# Editing a nanobody against acylphosphatase

The binder, a nanobody, covers a largely helical face of an acylphosphatase from Verrucomicrobiota, where aromatic and aliphatic side chains lie among polar and charged ones. All structures and binding changes here come from computation, not experiment.

Target: MKAVQVFYEGRVQGVGFRYSVRQIAKGFNVTGWVRNLADGRVELQVSGEAEEVSAFLEGIRQSDLGSLIKKESENALATPPDSRCATGGGFGRDQSARQQ

Starting binder: QVQLQESGGGVVGPGGSLRLACAFSGRTSNIQSVAWFRQTPGEERDFVAAIAMSDGSTSYGDFVEGRFTITRDNAKNTVNLQMNFLKPEDTADYYCAALLRYGRIRFSLYWGQGTQVTVSS

Here is the predicted structure of the unmutated complex.
């Protein structure tokens, strides 16, 4: 089990980044959320088995949106994210009713 | 790659209805999801609705409040957005987008050109 917080900088807001992350997440056994920050960054928090988390993050980088990321900063999380806490950005458990 | 063409935009009075269509062609079997976004000048694009091509599951932005319905027509290669009880704040350019999957970790996002919806009071 691995839980990480990732910050993305670059042309990452207003380009379908959050939507794409949530859809990409459906292909991996991961739980978390993604949101825009007021400073123009995107914050992702995600947890799952280490191989699944790594493959998911690589999926974001391999997408067409990967070329818009100028900086990616990763921090370990002590507590796994709860997808229910994200305003419209959650994925994983309880996702069928709250995909926004 | 895939091509997207929106249609159905126009001018309507408050409380009115419009039906938008997104026609897609090209590598349509790779489409994992189709979504609608909207944008007003000076704002980022807001998520409106999405439908997964595998099982037809849907999701909506909070501002939709049950007023819009996204559906798919696989025979016509279209995704439609039925918009009811329109409000002036729904005035925007509406864009469809398709997320394509080319294996486990390769994804591409394609956008249409947009269709204008104006709700005049």
């Amino acid at each position: 089990m691995k839980a990480v917080q990732v910050f993305y900088e670059g042309r990452v807001q207003g380009v379908g980044f959050r939507y794409s992350v949530r859809q990409i997440a459906k292909g991996f056994n991961v739980t978390g959320w993604v949101r825009n920050l007021a400073d123009g960054r995107v914050e992702l928090q995600v947890s799952g088995e280490a191989e699944e988390v790594s493959a998911f993050l690589e999926g974001i980088r391999q997408s067409d949106l990967g070329s818009l990321i100028k900086k990616e900063s990763e921090n370990a999380l002590a507590t796994p994210p709860d997808s229910r806490c994200a305003t419209g950005g959650g994925f994983g458990r309880d996702q069928s009713a709250r995909q926004q | 790659q895939v091509q997207l063409q929106e249609s159905g935009g126009g001018v309507v009075g408050p409380g009115g209805s419009l039906r938008l269509a997104c026609a897609f062609s090209g590598r349509t079997s790779n489409i994992q999801s189709v979504a609608w976004f909207r944008q007003t000048p000076g704002e980022e694009r807001d998520f409106v609705a999405a439908i997964a091509m595998s099982d037809g599951s849907t999701s909506y932005g909070d501002f939709v409040e049950g007023r819009f319905t996204i559906t798919r027509d696989n025979a016509k290669n279209t995704v439609n957005l039925q918009m009811n009880f329109l409000k002036p704040e729904d005035t925007a350019d509406y864009y469809c987008a398709a997320l394509l999957r080319y294996g486990r970790i390769r994804f591409s996002l394609y956008w249409g050109q947009g269709t204008q919806v104006t709700v005049s009071s």

Numbering runs sequentially along each chain, and residues not marked as the target's are the binder's. Each design is compared with the working design, the best so far.

## S57→K, L99→I and R104→T

Q: Do S57→K, L99→I and R104→T damage the interface?

A: Yes, binding likely suffers greatly. In the starting binder, CDR2's S57 grazes target K26, while in CDR3, L99 packs against target Y19, S20 and Q23, and R104 forms a salt bridge with target E52. Threonine cannot keep that bridge, but the variant has no reliable pose and no edit can be singled out.

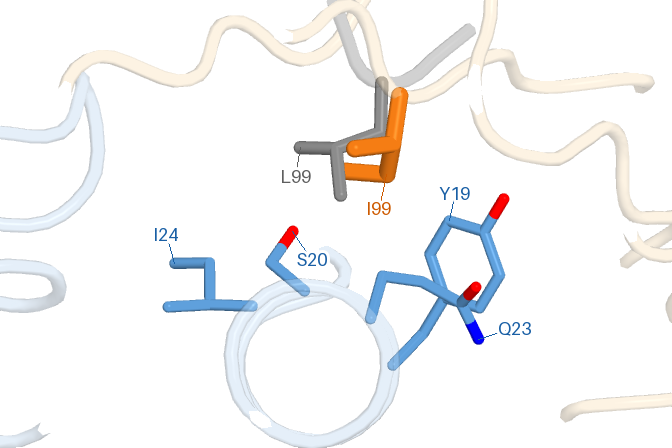
L99→I beside target Y19, S20 and Q23, with the old side chain gray, the new one orange and the target's residues blue. Each close-up shows one of several predicted models, with close polar atoms joined by dashes; the description keeps to bonds found in a majority of the models.

## I105→T and F107→I

Q: Can you say whether I105→T and F107→I raise binding?

A: They are predicted to, and both are kept. In CDR3, I105 lies against target F28, G59 and Q62; the smaller threonine retains only target G59. I107 preserves phenylalanine's contacts with target I24, S63 and D64. New hydrogen bonds from Q32 to target Q23, and from R101 to the backbone of target Q23 and I24, may explain the gain.

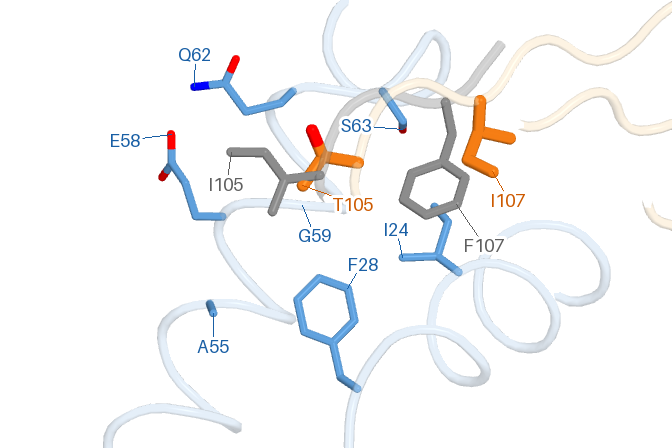
I105→T and F107→I near target I24, F28, G59 and Q62.

## A35→D and L99→E

Q: How do A35→D and L99→E alter the interaction?

A: The modelled interaction is greatly diminished. CDR1's A35 and CDR3's L99 both pack against target Y19, which the acidic replacements hardly reach. The pose shifts, and Q32 loses its hydrogen bonds to target Q23. Paired negative charges may be costly to bury beside this ring.

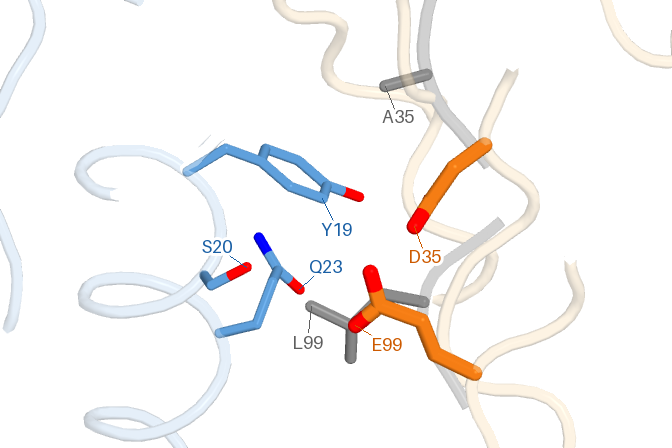
A35→D and L99→E near target Y19, S20 and Q23.

## S59→G

Q: Does S59→G reduce binding?

A: Yes, the predicted drop is large. Neither residue makes lasting target contact from this CDR2 position, yet S33 loses its packing and backbone hydrogen bond with target Y19. The effect appears indirect, and local contacts do not explain it.

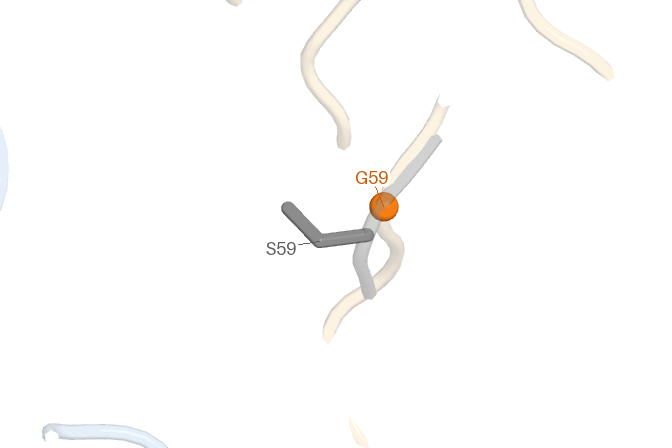
S59→G, with no target residue close enough to draw.

## S59→G, L99→S and G103→S

Q: Do S59→G, L99→S and G103→S damage the interface?

A: Yes, binding likely suffers badly. S99 keeps leucine's contacts with target Y19 and Q23 but loses target S20. G59 skims target Q99, and CDR3 position 103 stays out of contact. I107 also loses its backbone bond to target D64. Since S59→G is harmful alone, the other edits cannot be judged.

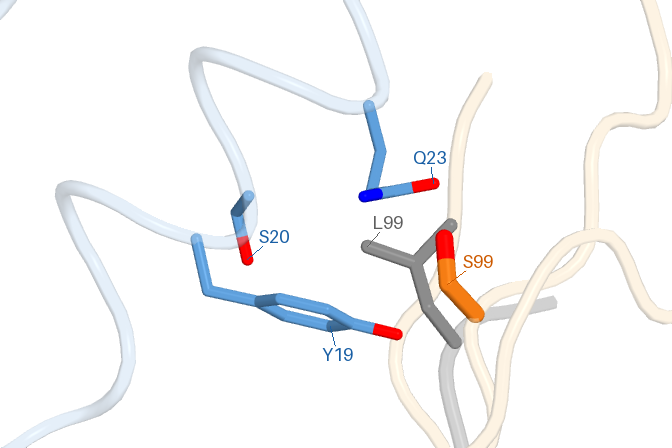
L99→S beside target Y19, S20 and Q23.

## Q32→N and R104→W

Q: Can you say whether Q32→N and R104→W raise binding?

A: They don't; predicted binding falls steeply. CDR1's Q32 hydrogen-bonds to target Q23, while R104 engages target G27, F28 and E52. Asparagine has less reach and tryptophan has no charge, but without a dependable pose either could be responsible.

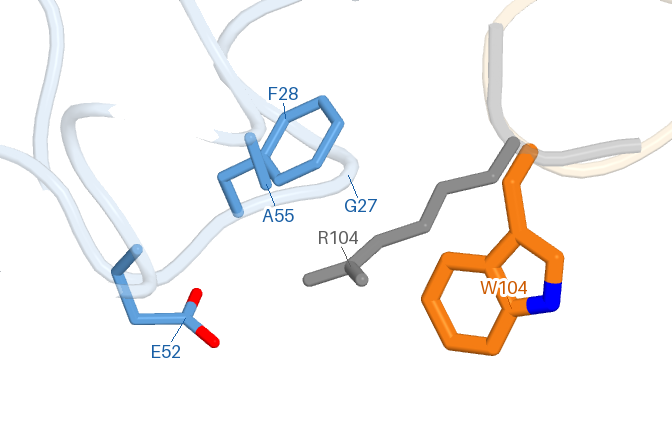
R104→W near target G27, F28 and E52.

## A35→Y, S59→G and I107→F

Q: How do A35→Y, S59→G and I107→F alter the interaction?

A: The modelled interaction is enhanced, and all three are carried forward. Y35 keeps alanine's packing against target Y19 and adds a hydrogen bond to target S20. The restored F107 touches target I24, G59 and S63 but lacks isoleucine's backbone bond to target D64. Binder G59 now brushes target Y19.

The pose shifts, giving framework E44 a salt bridge to target R11 and F47 a backbone bond to target G14. This new setting may be why the previously costly glycine is accommodated.

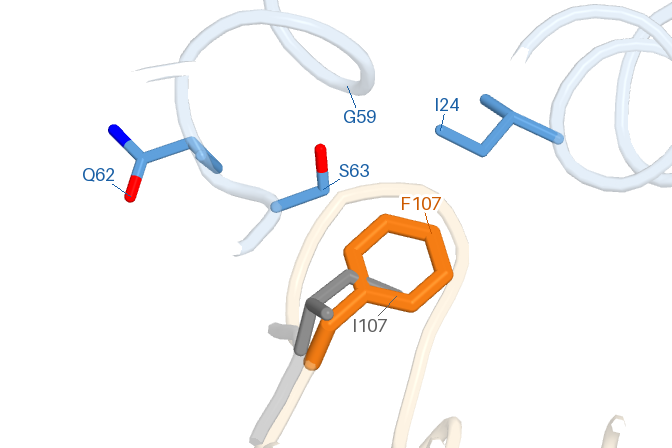
I107→F near target I24, G59 and S63, with the old binder laid onto the new pose.

## A50→W and R101→S

Q: Do A50→W and R101→S reduce binding?

A: Yes, the predicted reduction is severe. CDR2's A50 sits against target Y19, and CDR3's R101 hydrogen-bonds to the backbone of target I24. Tryptophan may crowd the ring and serine may fall short, though the variant's pose is too uncertain to tell.

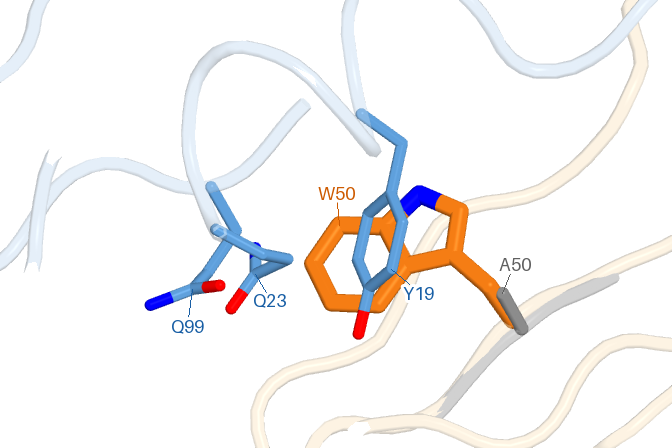
A50→W near target Y19 and Q23, with the variant laid onto the earlier design's pose.

## L99→S

Q: Does L99→S damage the interface?

A: No, it likely benefits binding, and it joins the working design. In the shifted pose, neither leucine nor serine holds a target contact here. S33 and the I51 backbone gain hydrogen bonds to target Y19, while the S57 backbone loses one. Trimming an unengaged leucine may let neighboring loops settle.

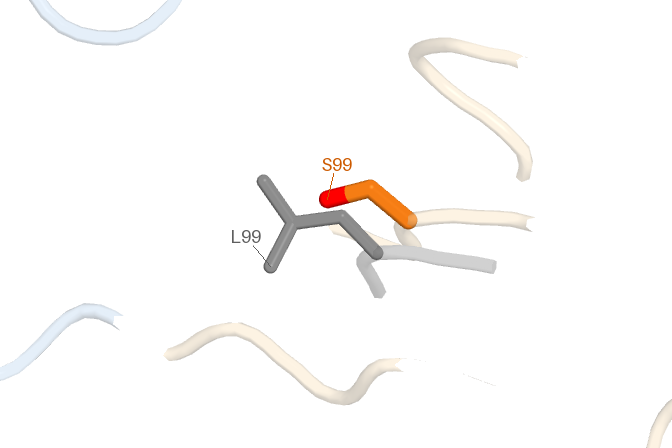
L99→S, with no target residue near enough to show.

## Y35→V

Q: Can you say whether Y35→V raises binding?

A: It doesn't; it lowers predicted binding. Tyrosine packs against target Y19 and hydrogen-bonds to target S20, whereas valine does neither. A short, nonpolar side chain probably cannot span this gap.

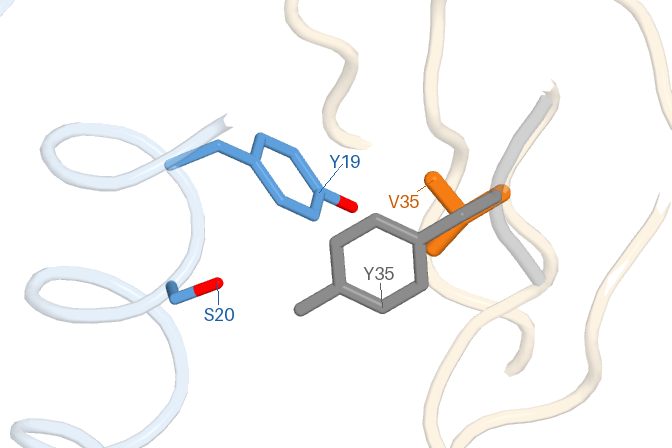
Y35→V beside target Y19 and S20.

## S33→G and D55→M

Q: How do S33→G and D55→M alter the interaction?

A: The computed interaction is much diminished. Glycine removes CDR1's hydroxyl bond and packing with target Y19, and methionine removes CDR2's salt bridge to target K26. S57 also releases target K26. Either edit, or both, could account for the loss.

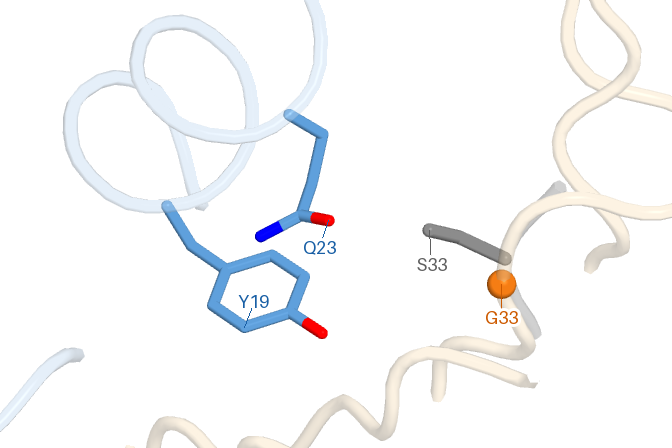
S33→G near target Y19 and Q23.

## S33→D and T58→P

Q: Do S33→D and T58→P reduce binding?

A: Yes, predicted binding drops sharply. D33 retains serine's contacts with target Y19 and adds packing against target Q23. CDR2 position 58 stays marginal, but neighboring S57 loses its hydrogen bond to target K26. The contacts explain little; a partly buried charge or proline's rigidity may contribute.

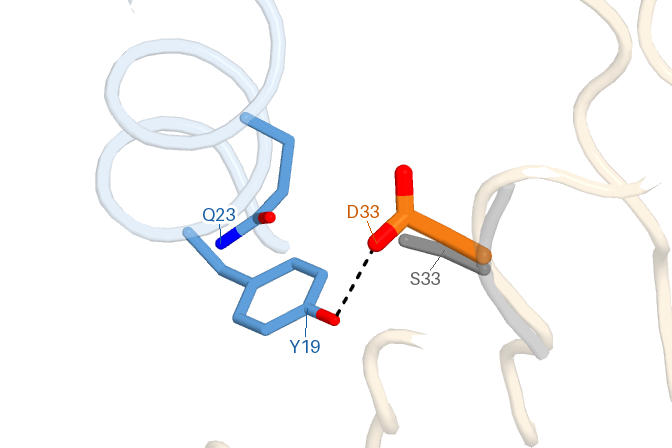
S33→D beside target Y19 and Q23.

## R101→T and F107→V

Q: Do R101→T and F107→V damage the interface?

A: No, binding likely holds, and the working design stays. Both smaller residues give up contact with target I24, while framework F37 gains packing against target V15. These CDR3 contacts seem dispensable in this pose.

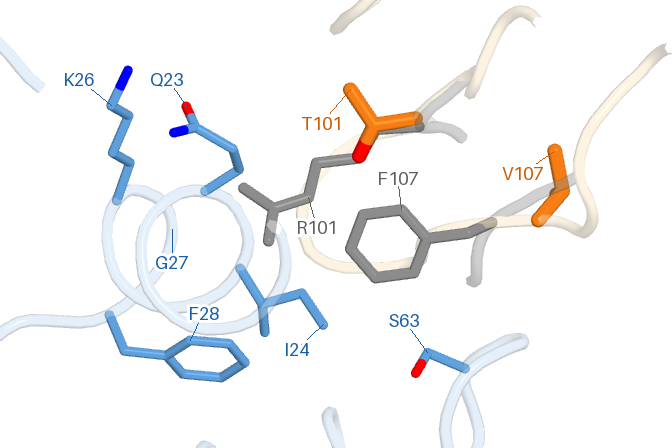
R101→T and F107→V near target Q23, I24 and F28.

## Q32→E, T58→P and T105→I

Q: Can you say whether Q32→E, T58→P and T105→I raise binding?

A: They don't; predicted binding is flat. E32 loses glutamine's hydrogen bond to the backbone of target Q23, I105 loses threonine's contacts with target G59 and Q62, and P58 remains peripheral. R106 gains a hydrogen bond to target S20, perhaps compensating.

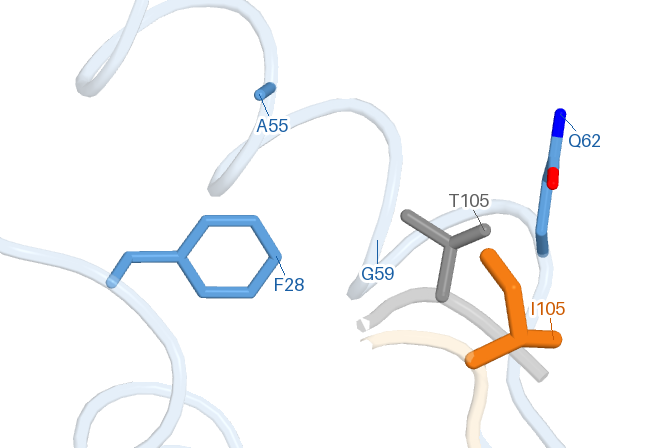
T105→I near target F28, G59 and Q62.

## T58→P and T105→I

Q: How do T58→P and T105→I alter the interaction without the edit at 32?

A: They leave the modelled interaction about the same. Isoleucine trades threonine's hydrogen bond to target Q62 for packing across target F28, G59 and Q62. P58 only grazes target Y19. Proline's tolerance here suggests that aspartate was the larger problem when S33→D accompanied it.

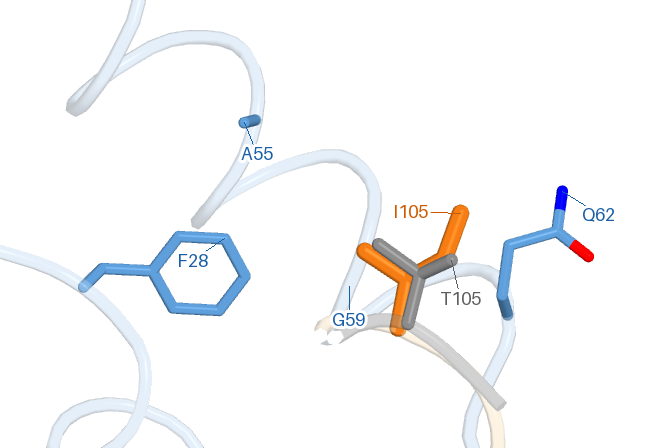
T105→I beside target F28, A55, G59 and Q62.

## G59→N

Q: Does G59→N in the binder reduce binding?

A: Yes, the predicted loss is large. Asparagine packs against target Y19, which glycine only brushes, but S57, D62 and R101 lose their bonds to target K26, R18 and I24, respectively. In this pose, added bulk may push the surrounding contacts out of place.

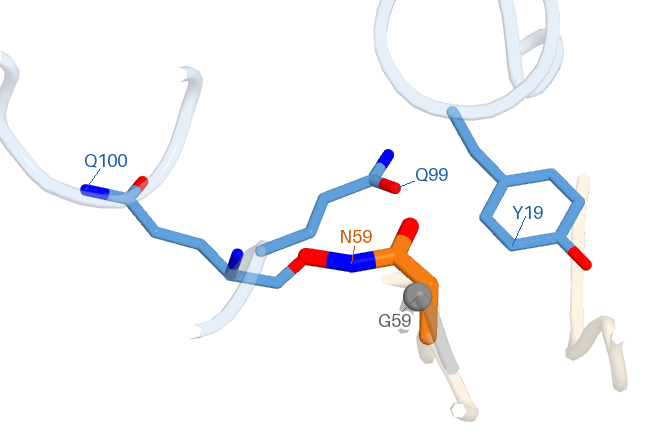
G59→N near target Y19, Q99 and Q100.

## R101→K

Q: Does R101→K damage the interface?

A: No, binding likely holds. Lysine keeps the charge but loses arginine's contacts with target I24. New hydrogen bonds, from Q32 to target Q23 and from the L109 backbone to target D64, may offset this. As with threonine, arginine appears replaceable.

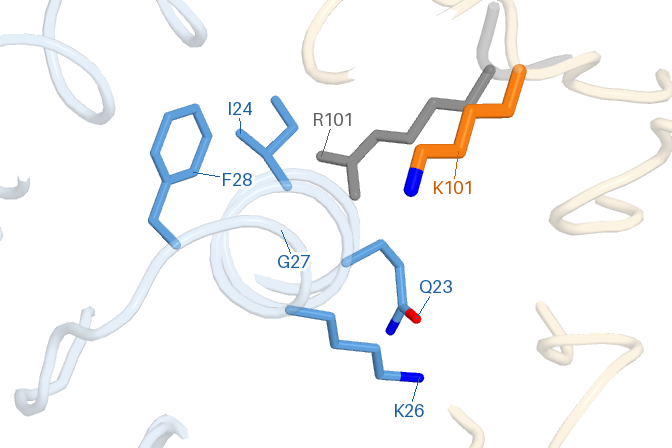
R101→K near target Q23, I24 and K26.

## S57→R

Q: Can you say whether S57→R raises binding?

A: It doesn't; it lowers computed binding. Serine hydrogen-bonds to target K26, whereas arginine loses that bond and brings positive charge close to target R22. Repulsion is a plausible cause, consistent with the poor showing of the design containing S57→K.

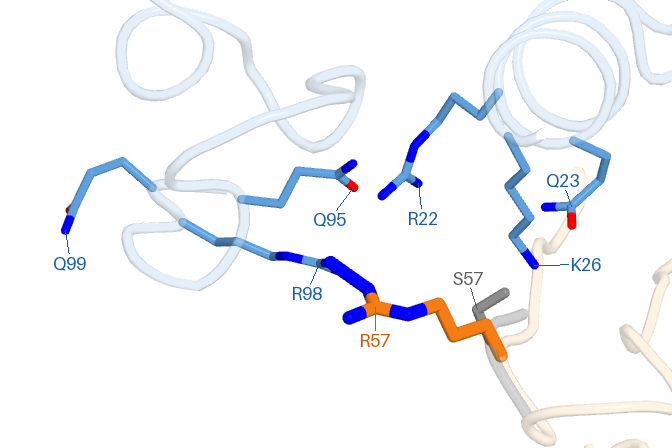
S57→R near target R22 and K26.

## Y35→K

Q: How does Y35→K alter the interaction?

A: It leaves the predicted interaction essentially unaltered, so tyrosine stays. Lysine gives up packing against target Y19 but keeps the hydrogen bond to target S20 and adds a salt bridge to target D64. Together with valine's result, this suggests that reach and a polar tip matter more than aromaticity.

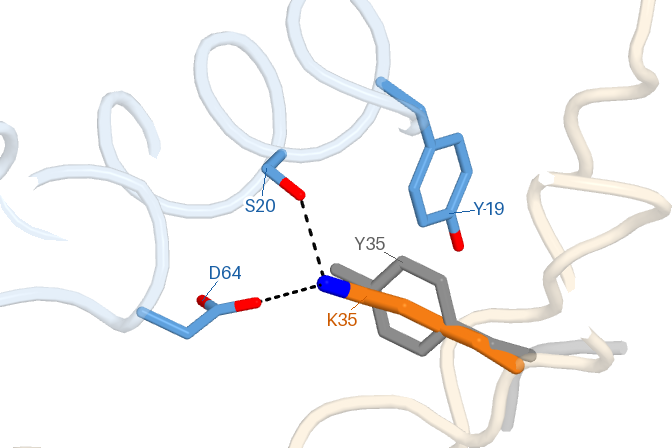
Y35→K near target Y19, S20 and D64.

## The best design

The best design carries A35→Y, S59→G, L99→S and I105→T. Its predicted binding is far better than the starting binder's, and its interface is modelled with confidence.

Final binder: QVQLQESGGGVVGPGGSLRLACAFSGRTSNIQSVYWFRQTPGEERDFVAAIAMSDGSTGYGDFVEGRFTITRDNAKNTVNLQMNFLKPEDTADYYCAASLRYGRTRFSLYWGQGTQVTVSS

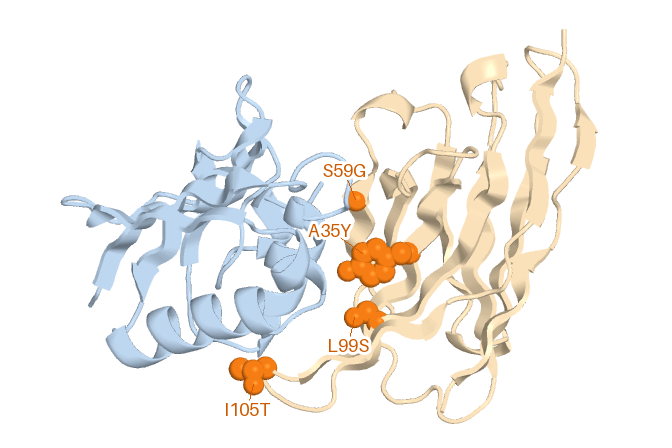
The final complex, with the target pale blue, the binder pale orange and side chains that differ from the start as orange spheres.

## What this target wants

The predictions favor surrounding target Y19 with small residues, S33, A50 and G59, plus a long, polar-tipped residue at 35 that reaches target S20. Glycine at 59 and serine at 99 succeed only in the shifted pose, so their value depends on context.

Complementary charges border this center: D55 meets target K26, D62 meets target R18, D46 meets target R11 and R104 meets target E52, though none is tested alone. A small hydrogen-bonding residue suits 57, and the F47 backbone pairs with target G14. Positions 58, 101, 105 and 107 appear more forgiving.

The predictions disfavor positive charge at 57, a short nonpolar residue at 35 and added bulk at 59. On the weaker evidence of combined edits, they also disfavor acids beside target Y19, tryptophan at 50 and removing the charge at 55 or 104.